Target, an integrase SSV1 C-terminal domain-containing protein from a Candidatus Bathyarchaeota archaeon: MTWTGRNGDDLIIKRLTRIVDADEILEWIRNVKAACPEYAVFLDLMAATGLRYEEAVNCWNLIIRLNGENRLEEYYRAEAEVLEHFRFKEIFIRRSKKAFISFAAKELIEKITGSKPLSAYVLPNRIKRKGLRQRFSDIREFHASVLTRYLRQPEIDFLHGRVSTSVFMRNYFNPAWIKDLKKRTLQAAEEILKKIV

Starting design, a minibinder of 84 residues: SRAAIMKAILEQLFLTELFIHMNEDEIQDLTEEIREVREALAQDPNNPDLLAKEEMDMARRKESKRQLAALLPMQKVLREMRDQ

Predicted structure:
Amino acid sequence: MTWTGRNGDDLIIKRLTRIVDADEILEWIRNVKAACPEYAVFLDLMAATGLRYEEAVNCWNLIIRLNGENRLEEYYRAEAEVLEHFRFKEIFIRRSKKAFISFAAKELIEKITGSKPLSAYVLPNRIKRKGLRQRFSDIREFHASVLTRYLRQPEIDFLHGRVSTSVFMRNYFNPAWIKDLKKRTLQAAEEILKKIV
Amino acid sequence: SRAAIMKAILEQLFLTELFIHMNEDEIQDLTEEIREVREALAQDPNNPDLLAKEEMDMARRKESKRQLAALLPMQKVLREMRDQ
Repeated sequence: MTWTGRNGDDLIIKRLTRIVDADEILEWIRNVKAACPEYAVFLDLMAATGLRYEEAVNCWNLIIRLNGENRLEEYYRAEAEVLEHFRFKEIFIRRSKKAFISFAAKELIEKITGSKPLSAYVLPNRIKRKGLRQRFSDIREFHASVLTRYLRQPEIDFLHGRVSTSVFMRNYFNPAWIKDLKKRTLQAAEEILKKIV
Repeated sequence: SRAAIMKAILEQLFLTELFIHMNEDEIQDLTEEIREVREALAQDPNNPDLLAKEEMDMARRKESKRQLAALLPMQKVLREMRDQ
């Protein structure tokens, strides 16, 4: 609809046409991987964790830097398969955008440690030069939609950092709760990753 | 062993201090956000979304203050254990 009532109506139409279709975002990811194979693992990180683009870039670079310094265990607890973003609060705990933890399989983390650091600007510019549009934020929305088949909404909010510090503390340090959450979250991530091989 | 106990004390102290600082930051952010919501309510007093946001922000700040009050004595105890 492109008629002359264009101010509010145009904005509403743009929002509606940005409703994420699961097949479209999966195909977009595959297309980006094919066009920019050096960033395939980074897209896997985004799809498996649902991190915002800036958070994923910071996570990626932090893993590589700490691994090079033999300090990766300060961030990634391999036995629990968890990235503890909250330990680096200056990076991940912002006023309105927070990431406390992400579950991630050891195999994915190992692939990241073998990769090069990423500039936040390089990948979007490379995608643009290949004729592809920017859809990084749609990955997070898609991740949340897949999680609805494995988790309840408060658990998704927890993983996406939409909780207070107090709520995070009470739940993360409950061993039975976090173990079950990890299991179901990694199952969802595995489903996603199989579809974007 | 004494080394293992000290390591556990230091890890717990680190986490306690980290969460003290996170709660302090959150209280400051919520205080500012409440001020902004109240300014917006002055322009639109019966907006149900703004009223709900104010109530939610106030409840979250109260919870964060309660958590901070619990963490400060824990920090004191852990520091005393470290220094023994």

The site combined a hydrophobic patch on the target, including F86, F100, F168, M169 and F173, with the basic residues R87, K89, R95 and K98 and a polar stretch from S164 to S166. The starting binder laid helix 1 across this surface, with additional contacts from helix 2.

All structures and outcomes here were computed, and none was confirmed by experiment. Each variant was compared with the parent sequence, meaning the best design up to that point.

## Variant 1: E32S

Binder E32, on helix 1, only grazed the target's R95. Predicted binding after E32S was essentially unchanged, and the parent sequence was kept. Serine made the same marginal contact, suggesting that the negative charge had contributed little.

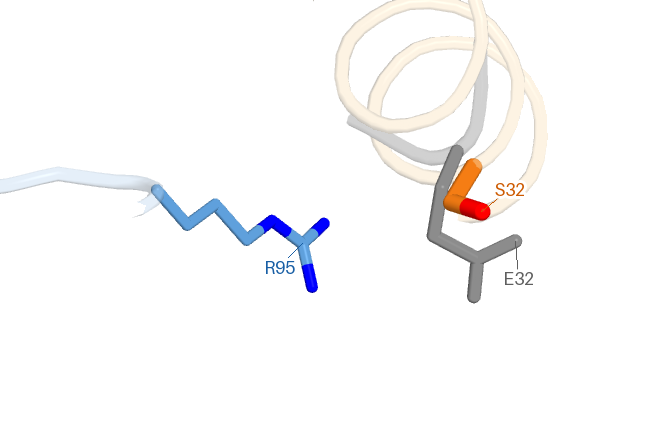
Close-up of E32S near target R95, with the old side chain in gray, the new one in orange and target residues in blue. Throughout, dashed lines are the polar contacts of just the one model drawn; the discussion ignores those that don't recur across predictions.

## Variant 2: M22R+Q67R+L71F

Binder M22 lay against target I93, F100 and T165. On helix 2, Q67 touched target S166 and M169, and L71 also rested on M169. Once M22R+Q67R+L71F was in the sequence, modelled affinity was far lower, and the variant was dropped.

The binder could no longer be placed reliably. An arginine in methionine's largely nonpolar surroundings was a plausible cause, as was added positive charge near a basic site, but the mutations were not tested separately.

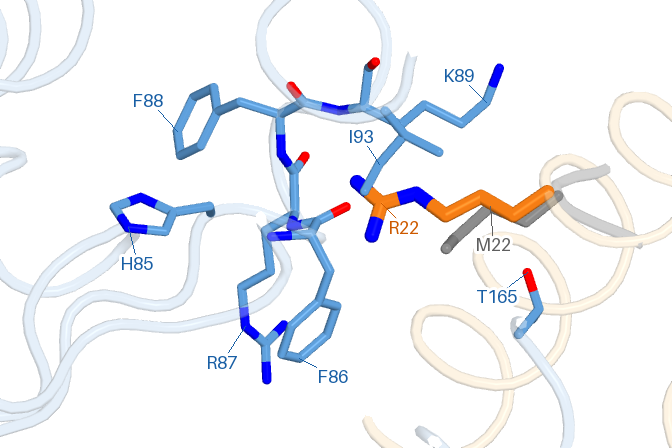
M22R, with the variant laid onto the earlier pose, near target F86, K89, I93 and T165.

## Variant 3: F19V

Binder F19 sat in the middle of the hydrophobic patch, touching target F86, T165, F168, M169 and F173. Introduced into this binder, F19V was a large setback for predicted binding and was discarded. No dependable pose emerged. Valine is hydrophobic too, but was probably too short to span the surface that the ring had covered.

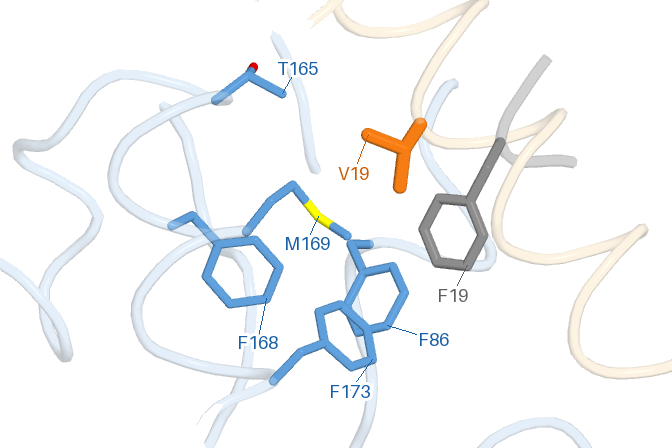
F19V among target F86, T165, F168, M169 and F173.

## Variant 4: F14E

Binder F14, on helix 1, made only a glancing contact with target R87. When introduced, F14E severely impaired modelled binding, so the parent sequence stayed. A glutamate might have paired with the arginine, but the complex had no well-defined arrangement. The ring's sparse contacts did not explain so large a loss.

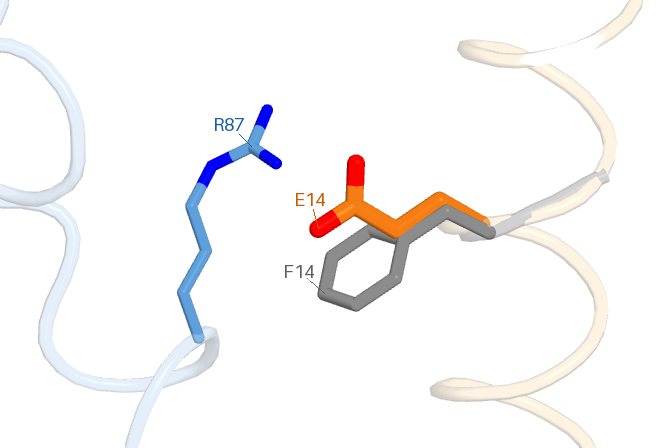
F14E beside target R87, with the variant laid onto the earlier pose.

## Variant 5: F14H

This variant put histidine in place of the same binder F14 at the edge of target R87. Predicted binding after F14H was greatly reduced, and the mutation was not kept.

Again the binder's position was uncertain. Since both a charged side chain and a smaller polar ring had fared badly, position 14 appeared to need a large hydrophobic group, for reasons the starting pose did not reveal.

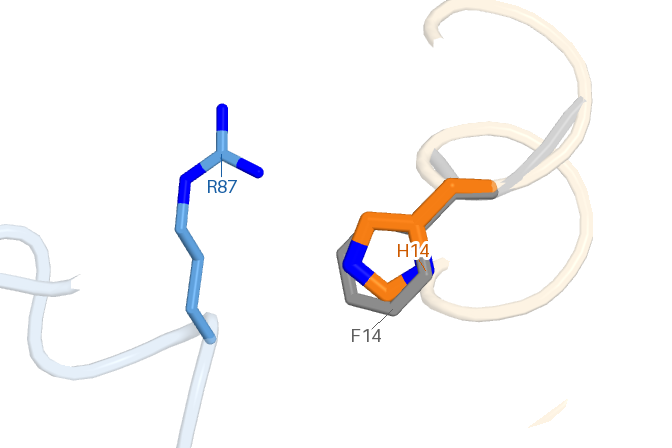
F14H next to target R87, with the variant superimposed on the earlier pose.

## Variant 6: L15Q+E32D+E63K

Binder L15 rested on target F173, and E32 brushed target R95. On helix 2, E63 touched target S166 and formed a salt bridge with R170. With L15Q+E32D+E63K in the sequence, computed affinity was about the same, and the parent sequence was retained.

The binder adopted a different pose, however. Q15 hydrogen-bonded to target T148 and the backbone of S145, K63 paired with target D138, and D32 had no stable partner. The similar outcome therefore did not show that the original interface tolerated these mutations.

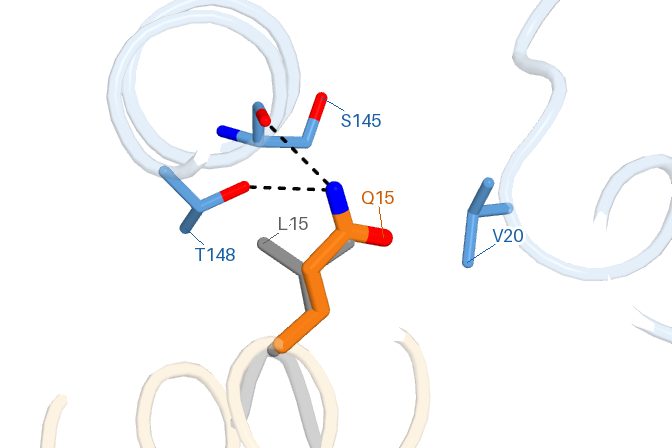
L15Q near target V20, S145 and T148, with the old binder laid onto the new pose.

## Variant 7: F19W

Tryptophan replaced binder F19, the ring nestled among target F86, T165, F168, M169 and F173. F19W was a clear setback for predicted binding and was not carried forward.

The variant lacked a trustworthy pose, although the loss was smaller than with valine. Together, the two results suggested that this spot favored an aromatic ring of about phenylalanine's size.

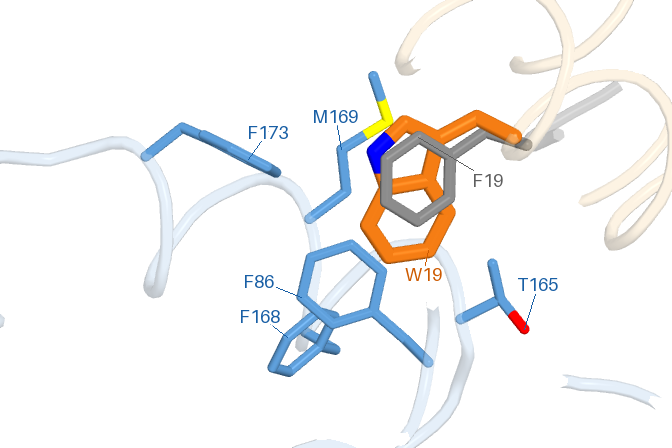
F19W surrounded by target F86, T165, F168, M169 and F173.

## Variant 8: L18V+H21Y+E26Q

On helix 1, binder L18 touched target F86 and K89, while H21 just reached K89. E26 formed a salt bridge with target K98, lay against S164 and hydrogen-bonded to T165. When introduced together, L18V+H21Y+E26Q improved modelled binding, and the variant became the parent sequence.

The pose shifted. Y21 settled on target F86, V18 touched F86 and F158, and Q26 kept the hydrogen bonds to T165 without the salt bridge. Binder E11 switched from target R87 to K179, and Q12 reached target P175. Better coverage of F86 may have helped, but this variant alone could not assign credit.

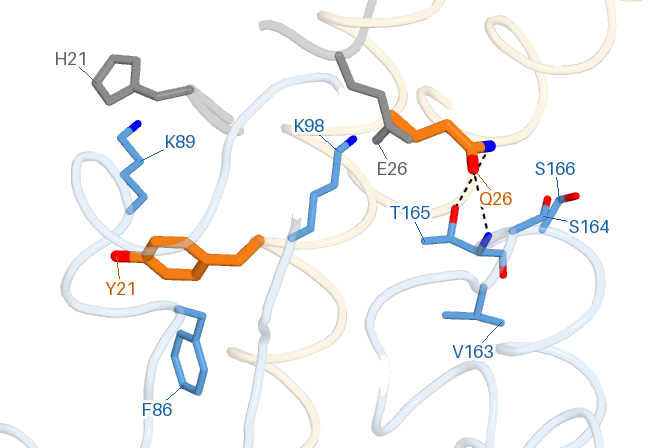
E26Q and H21Y with target F86, K89, K98 and V163 through S166.

## Variant 9: E17P+E36D+R60K

Binder E17 lay on target F86 and paired with R87. E36 formed a salt bridge with target R95, and R60, on helix 2, skimmed target S164. Predicted binding after E17P+E36D+R60K was sharply reduced, and the variant was set aside.

No convincing pose remained. Proline was the likeliest cause, since it removes the charge and cannot donate a backbone hydrogen bond within a helix, though the other mutations could have contributed.

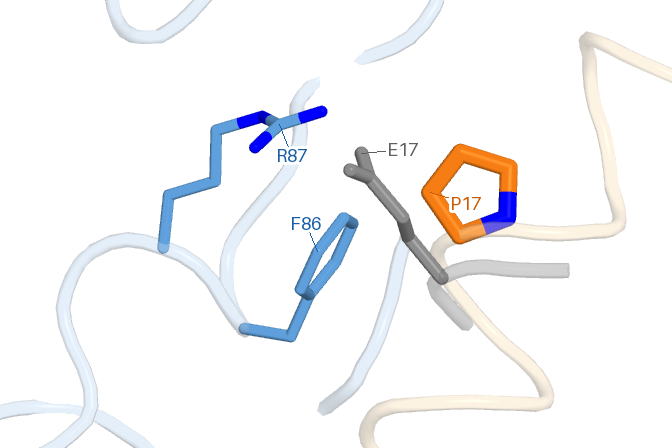
E17P beside target F86 and R87.

## Variant 10: Y21H

Binder Y21 lay against target F86, and this mutation restored the starting histidine. Once Y21H was in the sequence, expected affinity was far lower, so tyrosine stayed.

The binder lost its well-defined placement. This single reversion showed that the parent sequence depended on Y21, probably because its larger ring covered target F86 better than the more polar histidine could.

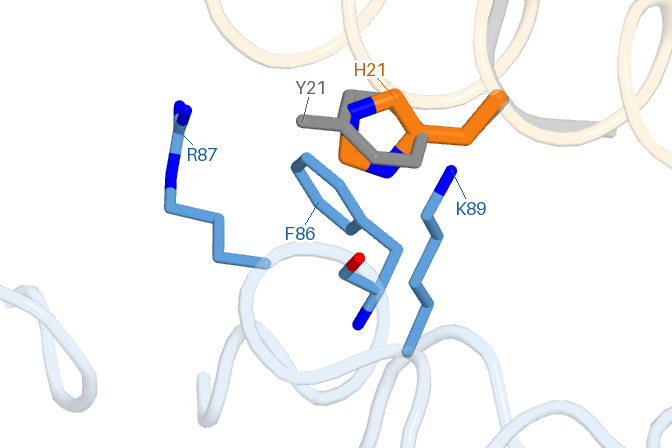
Y21H near target F86, R87 and K89, with the variant laid onto the earlier pose.

## Variant 11: E11K

Binder E11 rested against target K179 and formed a salt bridge with it. Introduced into this binder, E11K was a major setback for computed binding and was discarded.

K11 placed a positive charge close to that target lysine. Binder F14 also lost contact with target R77 and F86, and Q67 with target S166. Turning attraction into repulsion seemed to loosen the interface well beyond the mutated position.

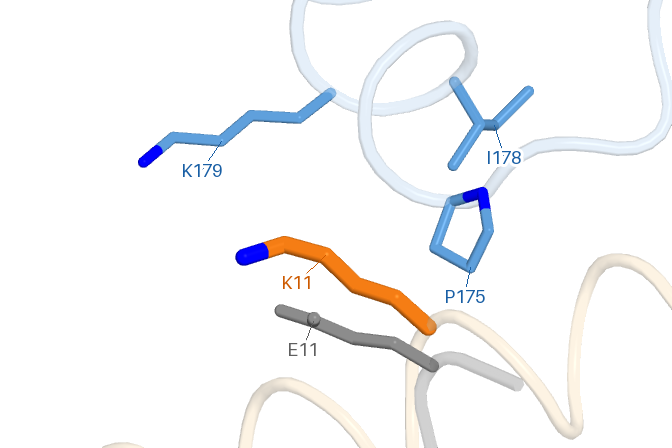
E11K near target P175, I178 and K179.

## Variant 12: D29L

Binder D29, farther along helix 1, touched target R95 and formed a salt bridge with K98. When introduced, D29L improved predicted binding and was adopted into the parent sequence.

Leucine kept the contact with target R95 but gave up the salt bridge. The pose shifted, moving binder E11 from target K179 to a backbone hydrogen bond with D180. Like charges also came together, with E11 near that aspartate and binder K7 near target K182. These contacts did not readily explain the gain.

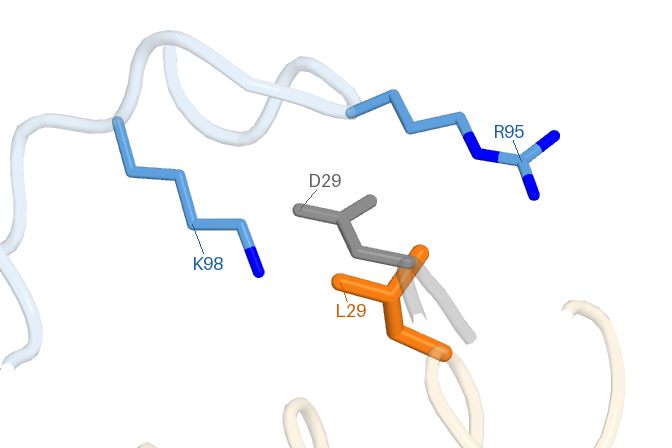
D29L alongside target R95 and K98.

## Variant 13: V18L

Binder V18 now touched target F86, I101 and F158, and this mutation brought back the starting leucine. Modelled binding after V18L was improved, and the variant became the parent sequence.

L18 lay on target F86 and F158. In another shift of pose, binder E11 regained target K179, Q12 returned to target P175, and both like-charge pairings disappeared. Leucine's longer reach and greater preference for helices may have seated helix 1 better. Valine had perhaps been a passenger in variant 8.

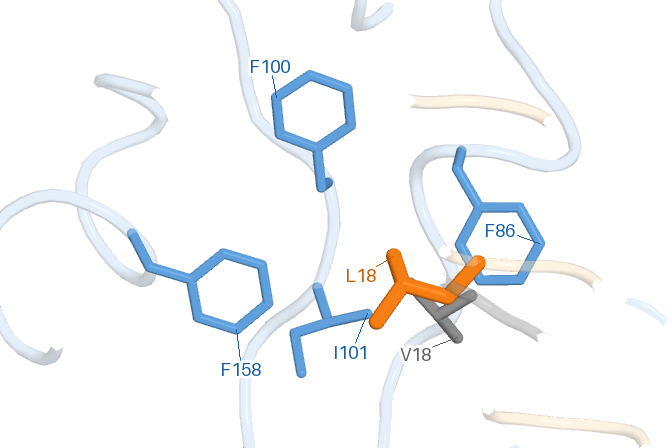
V18L among target F86, F100, I101 and F158.

## Variant 14: N23L+Q26E+L29D

Binder N23 made slight contact with target M169, Q26 no longer had a steady partner, and L29 only brushed target R95 and K98. With N23L+Q26E+L29D in the sequence, predicted affinity was higher, and all three mutations were carried forward.

L23 rested on target T165, and D29 restored the salt bridge with target K98. E26 lay against target S164 and T165, accepting hydrogen bonds from the backbone of T165 and S166 and from the S166 side chain. A carboxylate suits such a cluster of donors, but no mutation was isolated. The return of aspartate suggested that the best residue at position 29 might depend on its neighbors and the pose.

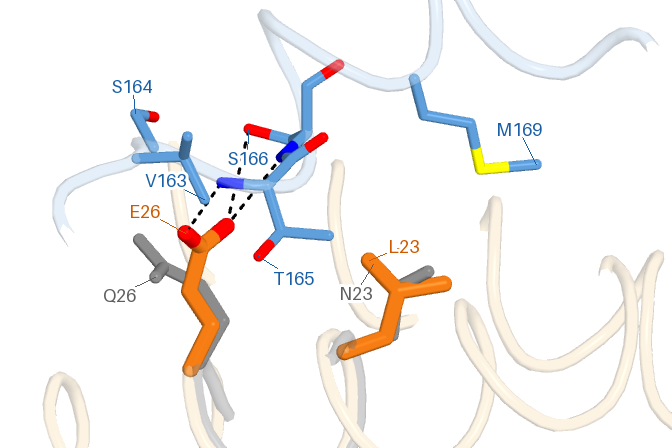
Q26E and N23L with target V163, S164, T165, S166 and M169.

## Variant 15: S64A

Binder S64, on helix 2, was at the limit of contact with target S166. S64A was a roughly neutral change for predicted binding, and the parent sequence was kept. Alanine made no lasting contact with the target, so the serine hydroxyl had probably added little.

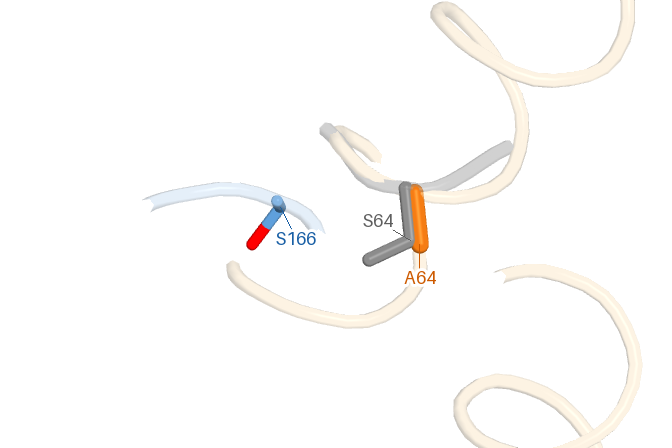
S64A near target S166.

## Variant 16: D29Q

Binder D29 held its salt bridge with target K98. When introduced, D29Q had little effect on modelled binding, and aspartate was retained.

Glutamine hydrogen-bonded to the same lysine, while binder E32 lost contact with target R95. As the earlier leucine had also suggested, a negative charge did not seem essential at position 29.

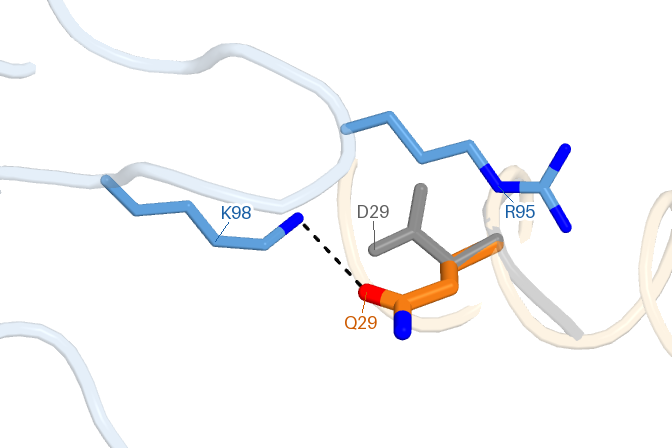
D29Q beside target R95 and K98.

## Variant 17: L23F+D29F+S64A

Binder L23 lay on target T165, D29 paired with target K98, and S64 grazed target S166. Predicted binding after L23F+D29F+S64A was clearly reduced, and the parent sequence stayed.

F23 spread over target T165, S166 and M169, F29 rested on target R95, and A64 had no steady contact. Binder E26 gained a hydrogen bond to target T165 but lost those to S166, and L18 left target I101. Because S64A alone had been neutral, one or both phenylalanines were probably responsible, perhaps by crowding E26 out of position.

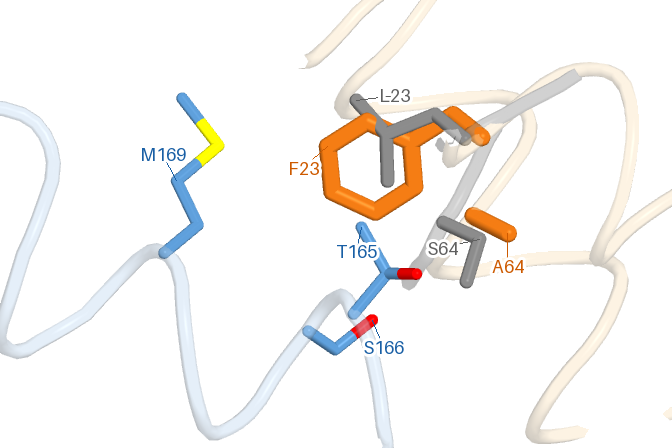
L23F and S64A near target T165, S166 and M169.

## The resulting design

The best design overall was variant 14: SRAAIMKAILEQLFLTELFIYMLEDEIQDLTEEIREVREALAQDPNNPDLLAKEEMDMARRKESKRQLAALLPMQKVLREMRDQ

Its predicted binding was far better than that of the starting design, and its interface was modelled with confidence. After the reversions at positions 18, 26 and 29, it differed from the start only by H21Y+N23L.

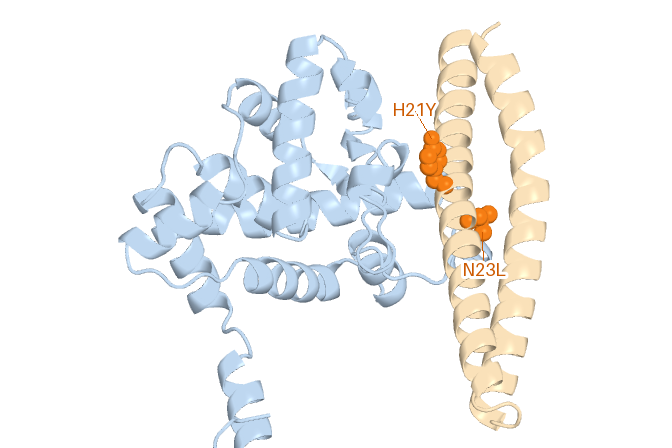
The final complex, with the target in pale blue, the binder in pale orange and the side chains that differ from the start as orange spheres.

## What the target favored

The predictions favored a hydrophobic face on binder helix 1, with phenylalanine at 14 and 19, leucine at 18 and tyrosine at 21. In the final pose, F14 sat among target R77, V82, E84, F86, I101 and I178, which may explain its earlier sensitivity. F19 covered target T165, F168, M169 and F173, while L18 and Y21 shared target F86. Binder L15, M22 and L23 extended this face, supported by Q67, L71 and M74 on helix 2, though none of these was tested alone.

Around that core, the models favored acidic binder residues facing basic ones on the target, most clearly E11 opposite K179. Binder E17 paired with target R87, D25 with K98 and E36 with R95, while E26 hydrogen-bonded to the backbone of target T165 and S166. Binder positions 29, 32 and 64 were more forgiving.

The predictions argued against polar residues at binder position 14, valine or tryptophan at 19, histidine at 21 and lysine at 11. With less certainty, because they came in combinations, they also disfavored proline at 17, arginine at 22 and phenylalanines at 23 and 29.